# Fitting a Nanobody to a Sortilin N-Terminal Domain-Containing Protein

A tryptophan sits in a loop of this target, offering a broad, flat ring beside strands lined with phenylalanine, valine and methionine. The target is a sortilin N-terminal domain-containing protein from bacterial candidate phyla, and the binder is a 122-residue nanobody, with three binding loops (CDR1 to CDR3) on a supporting framework.

Target sequence: MGGLPTKRTVNGFAVSPADPRTMYVAMRDGLFKSTDAGESWKPAGKGLRNLAAVAVNPRRPSEVYVATADGVIFRSTDGGTTWERQK

Starting nanobody: EVQLVESGGRLVRTGGSLRLSCAASGFTTNTLGYGWFRQAPGKEREVVAAIFWGGGSTWHADSVKGRFTISRDNAKNTVYLQMNSLKPEDTAVYYCAALRYDGDDSTIKFYWGQGTQVTVSS

Structure prediction before any mutation:
């Protein structure tokens, strides 16, 4: 798919299993979060780039992981407000 | 500036199948993907399935995984939801939504259709 804005593709999507109004979209340009079932979105995780995946811990919904395309993993325990590189 | 029109909702029996369609018009740029949402009486709207440009990725909620499949036909600007093994719990208004960049491209937003009613009888 070479004809679309490749820098603006969605690479990951997650919905909190405990709160279906909370959603995350992972893109090359960063992470976006909604807490109103997609009515509005805000950038989440300042400085996160080149994202290939996002996941929410179903047993701890404030715990979110993102992975970059080159395999670096970041973890948040506060619903995507702050992030820590793993390993 | 964007219009989404759902069709195909109707009354079906438990165990039946139904295919919903969503025709998109009025935009072709800045769209990142599409989703199907549903809202049952007295409940909040929830995402059921989504499909995105990157890698042909799809996502399905656990409650419908293995039963519902989202797909699209880019030539017709149409998104589908194939619903199999329907249950009374699937009764809801189903909405199509387009995920697009919003405003100055600083954020993203779903743009919603009008909805189509699906009713699954016992």

Every structure and outcome here is computed rather than measured, with changes in binding reflecting how a prediction model rates each variant's interface. Residues are numbered sequentially along each chain, not by an antibody scheme.

At the start, the nanobody's CDR3 lies against the target's Trp41, CDR2 covers the target's Phe13, and both CDR1 and CDR3 reach the target's Arg8. Each candidate makes two edits to the best design so far and is compared with it. Edits carry forward only when the prediction improves.

## 1. W53I/Y101F

Is the W53I/Y101F variant a stronger binder than the starting design, or a weaker one?

Result: A far stronger binder, by prediction. Both edits carry forward.

In CDR2, Trp53 grazes the target's Leu4, while the smaller Ile53 brushes its Lys7 and Thr9. In CDR3, position 101 sheds a hydroxyl but still rests against the target's Arg8 and Met27. These modest contact changes don't explain so large a gain.

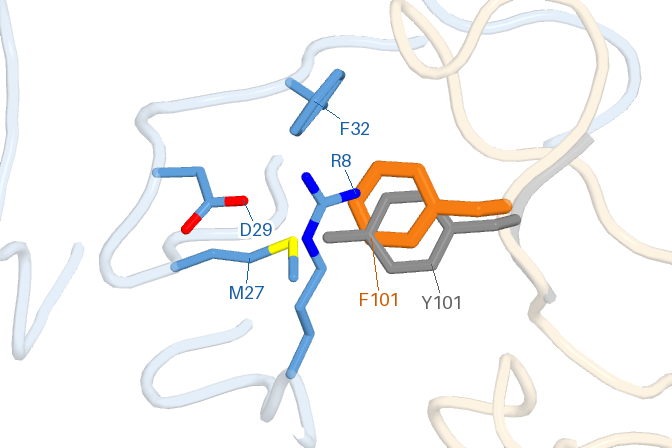
Y101F beside target Arg8, Met27, Asp29 and Phe32, with the old side chain gray, the new one orange and target residues blue. Throughout, dashed lines are the polar contacts of just the one model drawn; some don't hold up in repeat predictions, and the text doesn't count them.

## 2. G54R/S106F

What's the call on G54R/S106F: keep, cut, or indifferent?

Result: Cut; predicted binding worsens.

CDR2's Gly54 has no steady partner, whereas Arg54 lies along target residues Lys7 to Thr9 and hydrogen-bonds to Thr9. Position 106 in CDR3 stays peripheral. Contacts appear elsewhere too, but the binder's Thr107 loses its hydrogen bond to the target's Trp41 backbone. Extra contacts need not make a better interface.

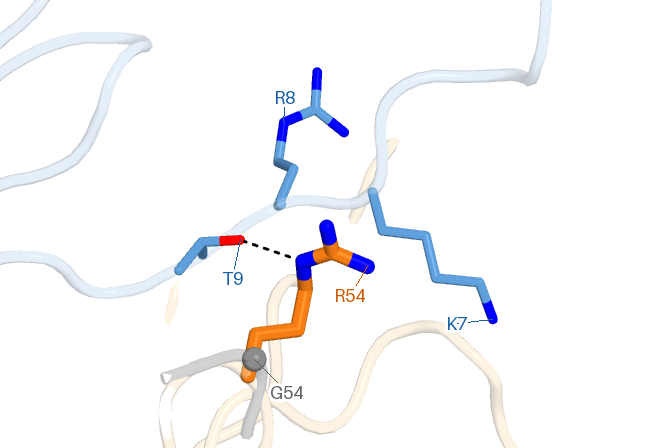
G54R with target Lys7, Arg8 and Thr9.

## 3. I108T/F110Y

What does I108T/F110Y do to affinity for the target?

Result: Lowers it sharply, according to the model.

Beforehand, CDR3's Ile108 nestles among the target's Val25, Phe32 and Trp41, and Phe110 meets the target's Gly38 and Trp41. The variant cannot be placed reliably. Each edit brings a hydroxyl to a largely oily patch, where burying it may be costly.

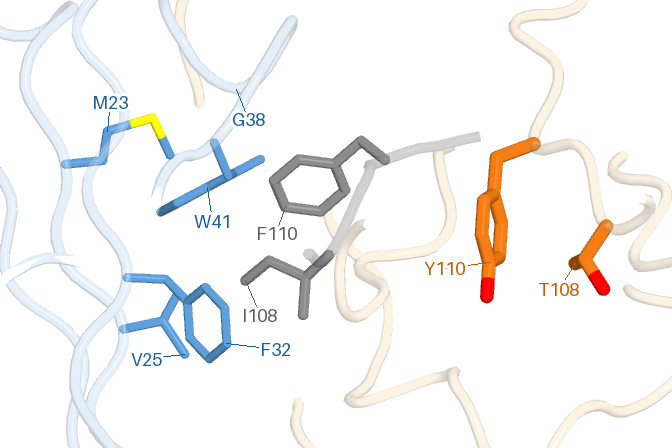
I108T/F110Y laid onto the earlier design's pose, with target Met23, Val25, Phe32, Gly38 and Trp41.

## 4. W59L/I108M

Would W59L/I108M bind less well than the best design so far?

Result: Yes, it is expected to bind far less well.

Leucine removes the CDR2 ring that covers the target's Phe13 and Val15, while methionine puts a flexible chain in place of branched Ile108. No dependable binding geometry emerges. Both replacements are hydrophobic, which suggests that shape matters as well as oiliness.

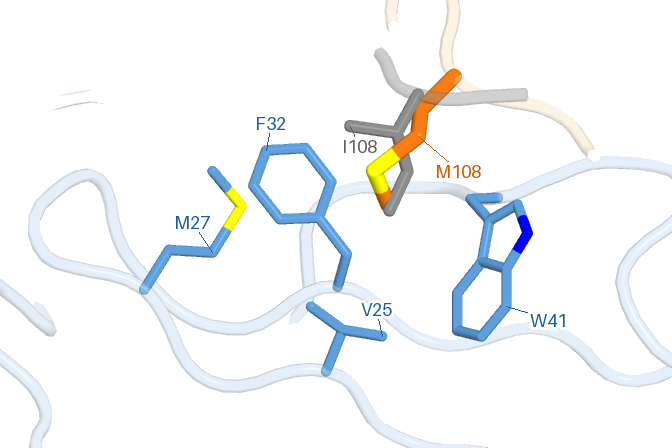
I108M with target Val25, Met27, Phe32 and Trp41.

## 5. W59F/F101G

How does W59F/F101G affect the thermodynamic favorability of binding?

Result: It is essentially unaffected in the prediction, so neither edit carries forward.

The binder's Phe59 covers the target's Phe13 and Val15 as tryptophan does, so a smaller aromatic ring may suffice. Gly101 gives up the target's Met27 and only skims its Arg8, while the binder's Asp105 gains a backbone hydrogen bond with that arginine. The ring at 101 looks dispensable here, though the edits could offset each other.

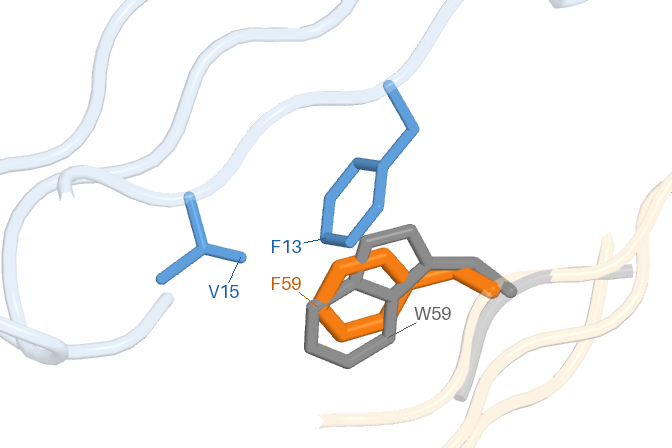
W59F with target Phe13 and Val15.

## 6. S106W/F110H

What's the verdict on S106W/F110H?

Result: Unfavorable, with much weaker predicted binding.

The binder's Ser106, which just reaches the target's Phe32 and Pro43, becomes bulky, and its Phe110 becomes more polar beside the target's Trp41. The model cannot settle on a complex, so crowding and lost hydrophobic contact both remain possible causes.

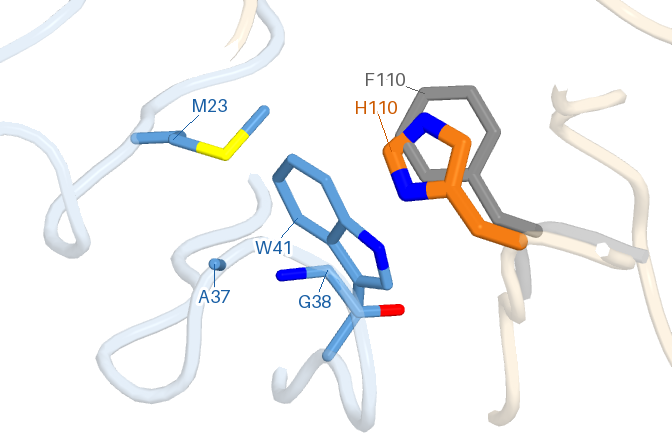
F110H with target Met23, Ala37, Gly38 and Trp41.

## 7. F52Y/I53T

Which better describes F52Y/I53T: a stronger binder or a weaker one?

Result: A much weaker one, as modelled.

CDR2's Phe52 sits against the target's Val10 and Phe13, whose side chains offer a hydroxyl no hydrogen-bonding partner. That could count against tyrosine, but the binder's peripheral Ile53 also turns polar, and the variant's placement is too uncertain to inspect.

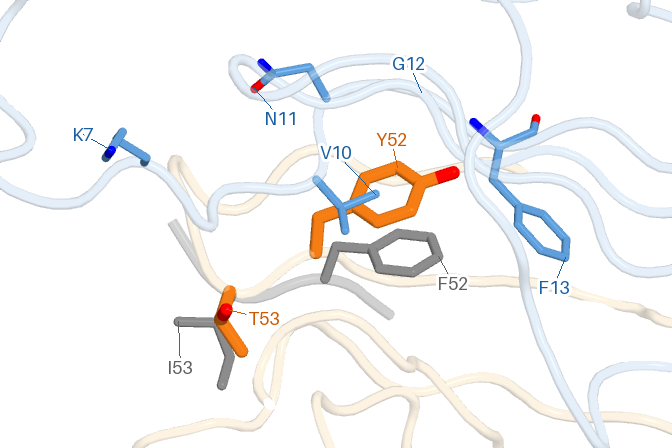
F52Y/I53T with target Lys7, Val10, Asn11, Gly12 and Phe13.

## 8. L32Y/G54Y

Keep, cut, or indifferent on L32Y/G54Y?

Result: Cut; computed binding worsens greatly.

CDR1's Leu32 spans the target's Arg8, Val10 and Met27, but Tyr32 retains only the arginine. Tyr54 picks up the target's Thr9. Elsewhere, the binder loses Glu44's salt bridge to target Arg21, Thr107's hydrogen bond and Ile108's contact with target Val25. Such scattered losses suggest that the added bulk shifts the whole nanobody.

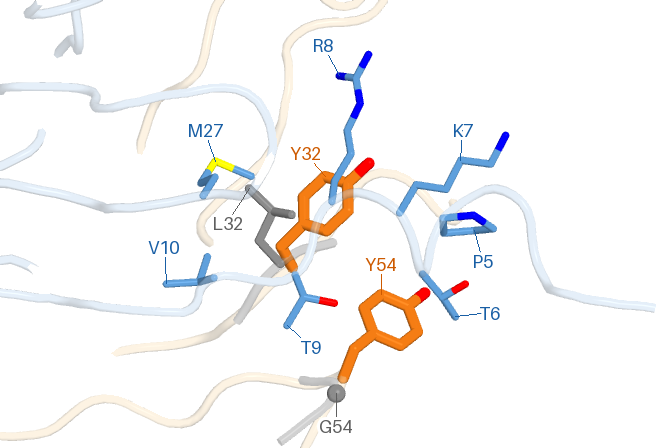
L32Y/G54Y with target residues Pro5 through Val10 and Met27.

## 9. L32I/W59S

What does L32I/W59S do to affinity?

Result: Predicted affinity falls steeply.

Isoleucine moves the branch point of a side chain fitted against the target's Arg8, Val10 and Met27. Serine strips away the ring covering the target's Phe13 and Val15. The latter is the bigger chemical change, but no trustworthy complex shows what either does.

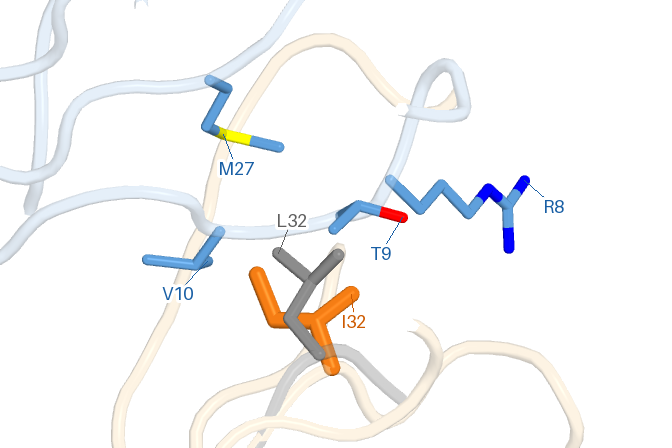
L32I with target Arg8, Thr9, Val10 and Met27.

## 10. A50Y/I108F

Would A50Y/I108F bind less well than the best design so far?

Result: Yes, far less well in the prediction.

CDR2's small Ala50 lightly touches the target's Phe13, and CDR3's Ile108 already fits against the target's Val25, Phe32 and Trp41. Large rings may overfill either space, although the model finds no convincing arrangement in which to check.

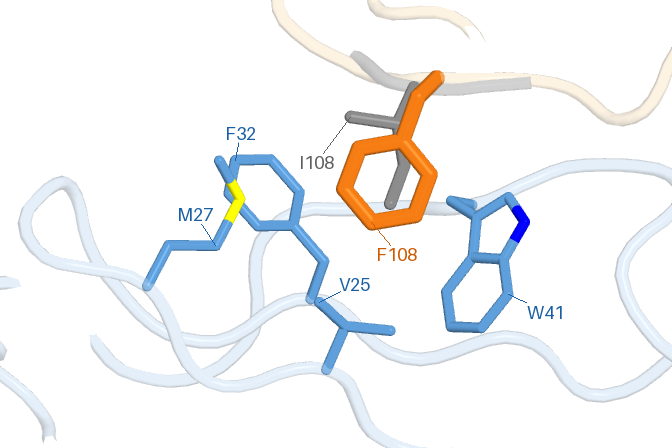
I108F with target Val25, Met27, Phe32 and Trp41.

## 11. I53Q/I108Y

How does the favorability of binding respond to I53Q/I108Y?

Result: It is computed to go down a long way.

Glutamine replaces a residue with only glancing contacts at the target's Lys7 and Thr9. Tyrosine brings both bulk and polarity to the binder's position 108, plausibly a poor match for the hydrophobic patch opposite. Where this variant sits is unresolved.

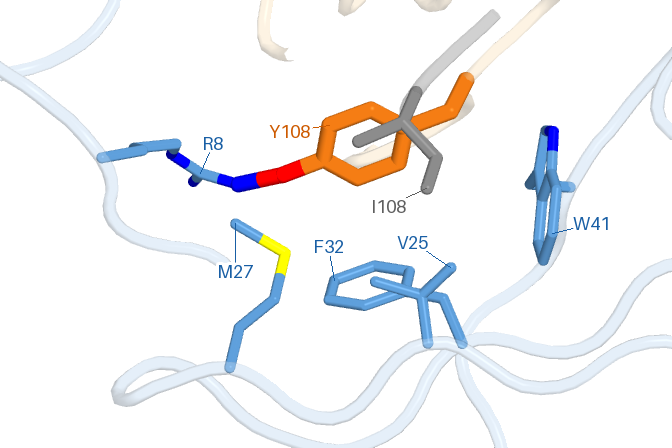
I108Y with target Arg8, Val25, Met27, Phe32 and Trp41.

## 12. T107I/I108P

What's the verdict on T107I/I108P?

Result: Unfavorable, with far weaker modelled binding.

The binder's Ile107 leans on the target's Trp41 in place of threonine's hydrogen bond to that residue's backbone. Pro108 keeps the target's Phe32 but loses its Val25 and Trp41. Proline also restricts the backbone, so it may reshape this stretch of CDR3.

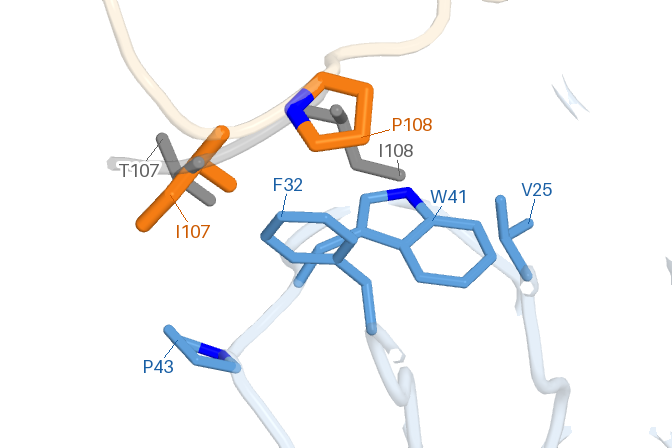
T107I/I108P with target Val25, Phe32, Trp41 and Pro43.

## 13. L32Q/I53S

Does L32Q/I53S make a stronger binder or a weaker one?

Result: A far weaker one, the model predicts.

The binder's Gln32 keeps leucine's partners and adds hydrogen bonds to the target backbone at Arg8 and Thr9. Yet its Ser53 has no steady contact, its Thr107 loses the hydrogen bond to target Trp41, and its Ile108 leaves target Val25. The local gains apparently fail to cover the losses elsewhere.

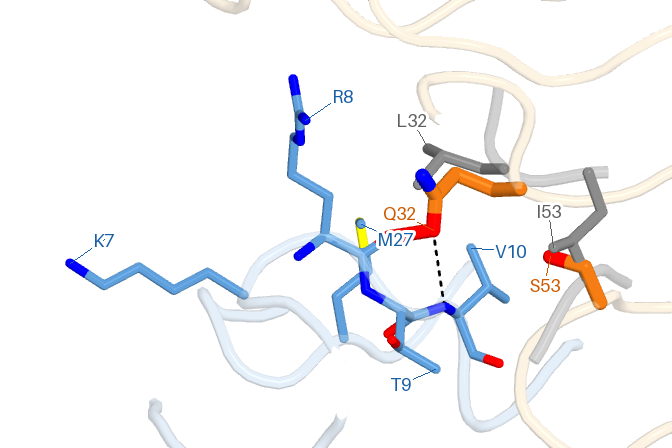
L32Q/I53S with target Lys7, Arg8, Thr9, Val10 and Met27.

## 14. W59M/L99Y

Is W59M/L99Y one to keep, cut, or shrug at?

Result: Cut; expected binding is much worse.

Methionine removes the aromatic face over the target's Phe13 and Val15. Tyrosine enlarges CDR3's Leu99, which sits at the fringe of the target's Val10, Val25 and Trp41. Either could disturb the fit, and the new contacts cannot be assigned with confidence.

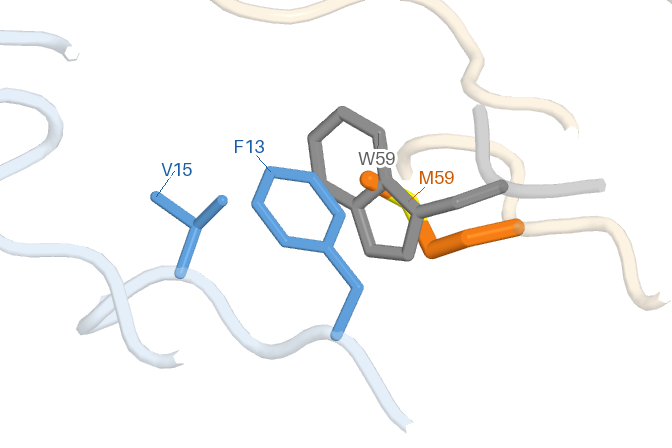
W59M with target Phe13 and Val15.

## 15. L99T/D105K

What happens to affinity with L99T/D105K?

Result: It drops heavily in the prediction.

Both CDR3 residues make only light contact in the best design so far, and the variant has no reliable placement, so contacts don't explain the drop. Lys105 might be repelled by the target's Arg8, or Leu99 might help support its own loop.

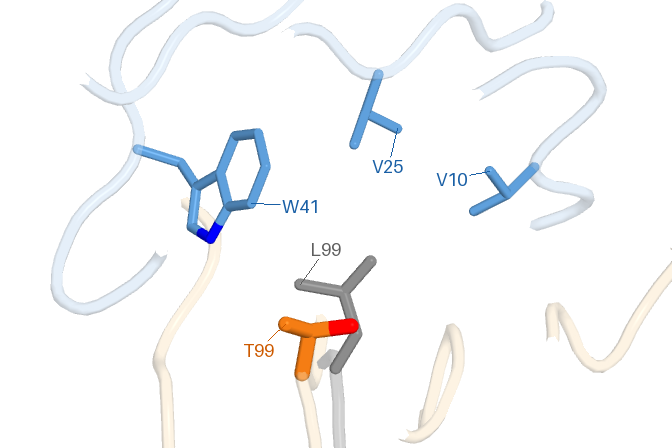
L99T with target Val10, Val25 and Trp41.

## 16. F101Y/I108L

Would F101Y/I108L bind less well than the best design so far?

Result: Yes, it is predicted to bind less well.

The binder's Tyr101 keeps target Arg8 but loses Met27, and its Leu108 keeps target Phe32 and Trp41 but loses Val25. The hydrogen bond from the binder's Thr107 also disappears. Leucine and isoleucine differ only in branching, hinting that this patch is sensitive to shape.

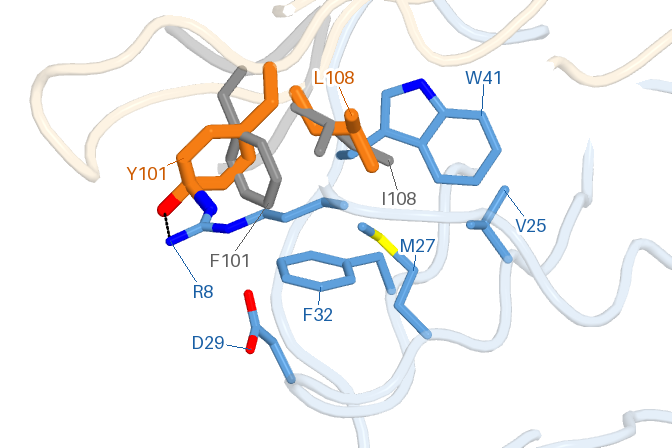
F101Y/I108L with target Arg8, Val25, Met27, Asp29, Phe32 and Trp41.

## 17. T107S/F110Y

How is the favorability of binding affected by T107S/F110Y?

Result: It goes down sharply, as computed.

Serine keeps the hydroxyl of the binder's Thr107, which hydrogen-bonds to the target's Trp41 backbone, but drops a methyl group. Tyrosine adds a hydroxyl near the target's Gly38 and Trp41. As in candidate 3, no clear complex is predicted, casting suspicion on the shared F110Y without isolating it.

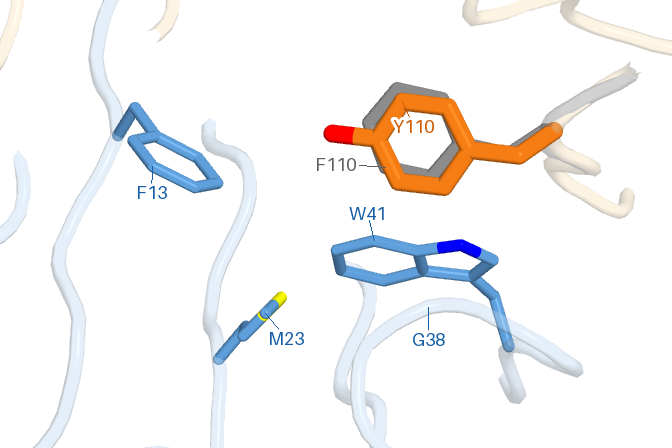
F110Y with target Phe13, Met23, Gly38 and Trp41.

## 18. F52V/I53Q

What's the verdict on F52V/I53Q?

Result: Unfavorable, with much weaker binding expected.

Valine may be too short to replace Phe52 against the target's Val10 and Phe13, while glutamine alters the faint contact with the target's Lys7 and Thr9. The binding geometry is uncertain, so this reading is tentative.

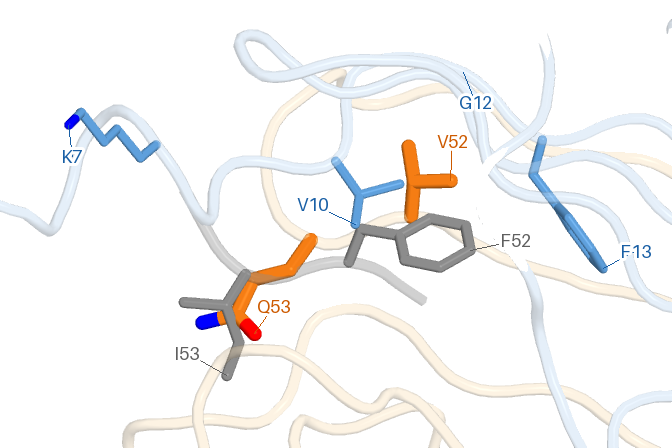
F52V/I53Q with target Lys7, Val10, Gly12 and Phe13.

## 19. F101Y/G103Y

Which better describes F101Y/G103Y: a stronger binder or a weaker one?

Result: A stronger binder, by prediction. Both edits carry forward.

CDR3's Gly103 has no steady partner, but Tyr103 both lies against the target's Arg8 and hydrogen-bonds to it. Tyr101 again keeps that arginine and loses the target's Met27. Tyrosine suits arginine, offering a ring to rest on and a hydroxyl to bond with. The new contact at 103 is a plausible source of the gain, though G103Y is never tried alone.

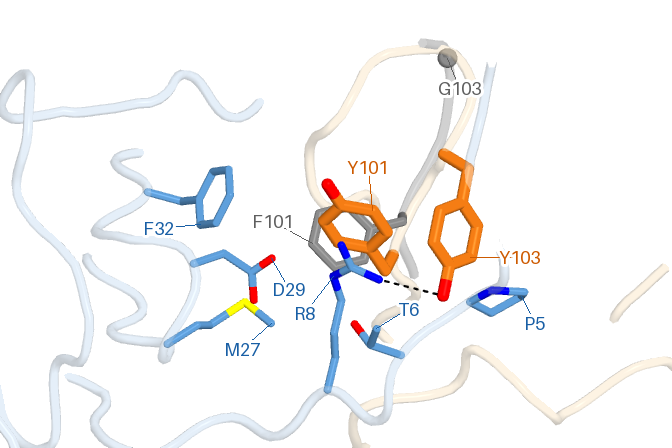
F101Y/G103Y with target Pro5, Thr6, Arg8, Met27, Asp29 and Phe32.

## What this target wants from a binder

The best design overall is candidate 19: EVQLVESGGRLVRTGGSLRLSCAASGFTTNTLGYGWFRQAPGKEREVVAAIFIGGGSTWHADSVKGRFTISRDNAKNTVYLQMNSLKPEDTAVYYCAALRYDYDDSTIKFYWGQGTQVTVSS

It differs from the start by W53I/G103Y, since position 101 has returned to tyrosine. It is predicted to bind far better than the start, with moderate confidence in the modelled interface.

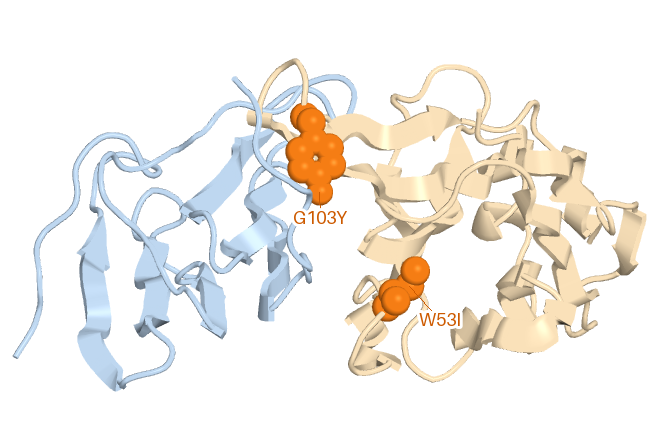
The whole final complex, with the target pale blue, the binder pale orange and the side chains that differ from the start as orange spheres.

Because edits come in pairs, preferences at single positions are inferences. The predictions favor keeping the binder's Thr107, Ile108 and Phe110 around the target's Trp41: a hydrogen-bonding side chain, a compact branched hydrophobe and a nonpolar ring. Every candidate that alters one of them fares worse.

Across the target's Val10, Phe13, Val15 and Met27, they favor leucine at binder position 32, phenylalanine at 52 and an aromatic ring at 59, where phenylalanine appears tolerated. In the framework, which goes untested, Phe37 and Val47 cover the target's Met23, while Glu44 and Arg45 form salt bridges with the target's Arg21 and Glu39, respectively.

The room for change seems to lie near the target's Arg8 loop, where the predictions favor isoleucine at binder position 53 and tyrosine at 103, and accept some variety at 101. They argue against adding bulk or polarity to the hydrophobic center, removing its aromatic rings, or gaining new contacts at the expense of the hydrogen bond to the target's Trp41 backbone.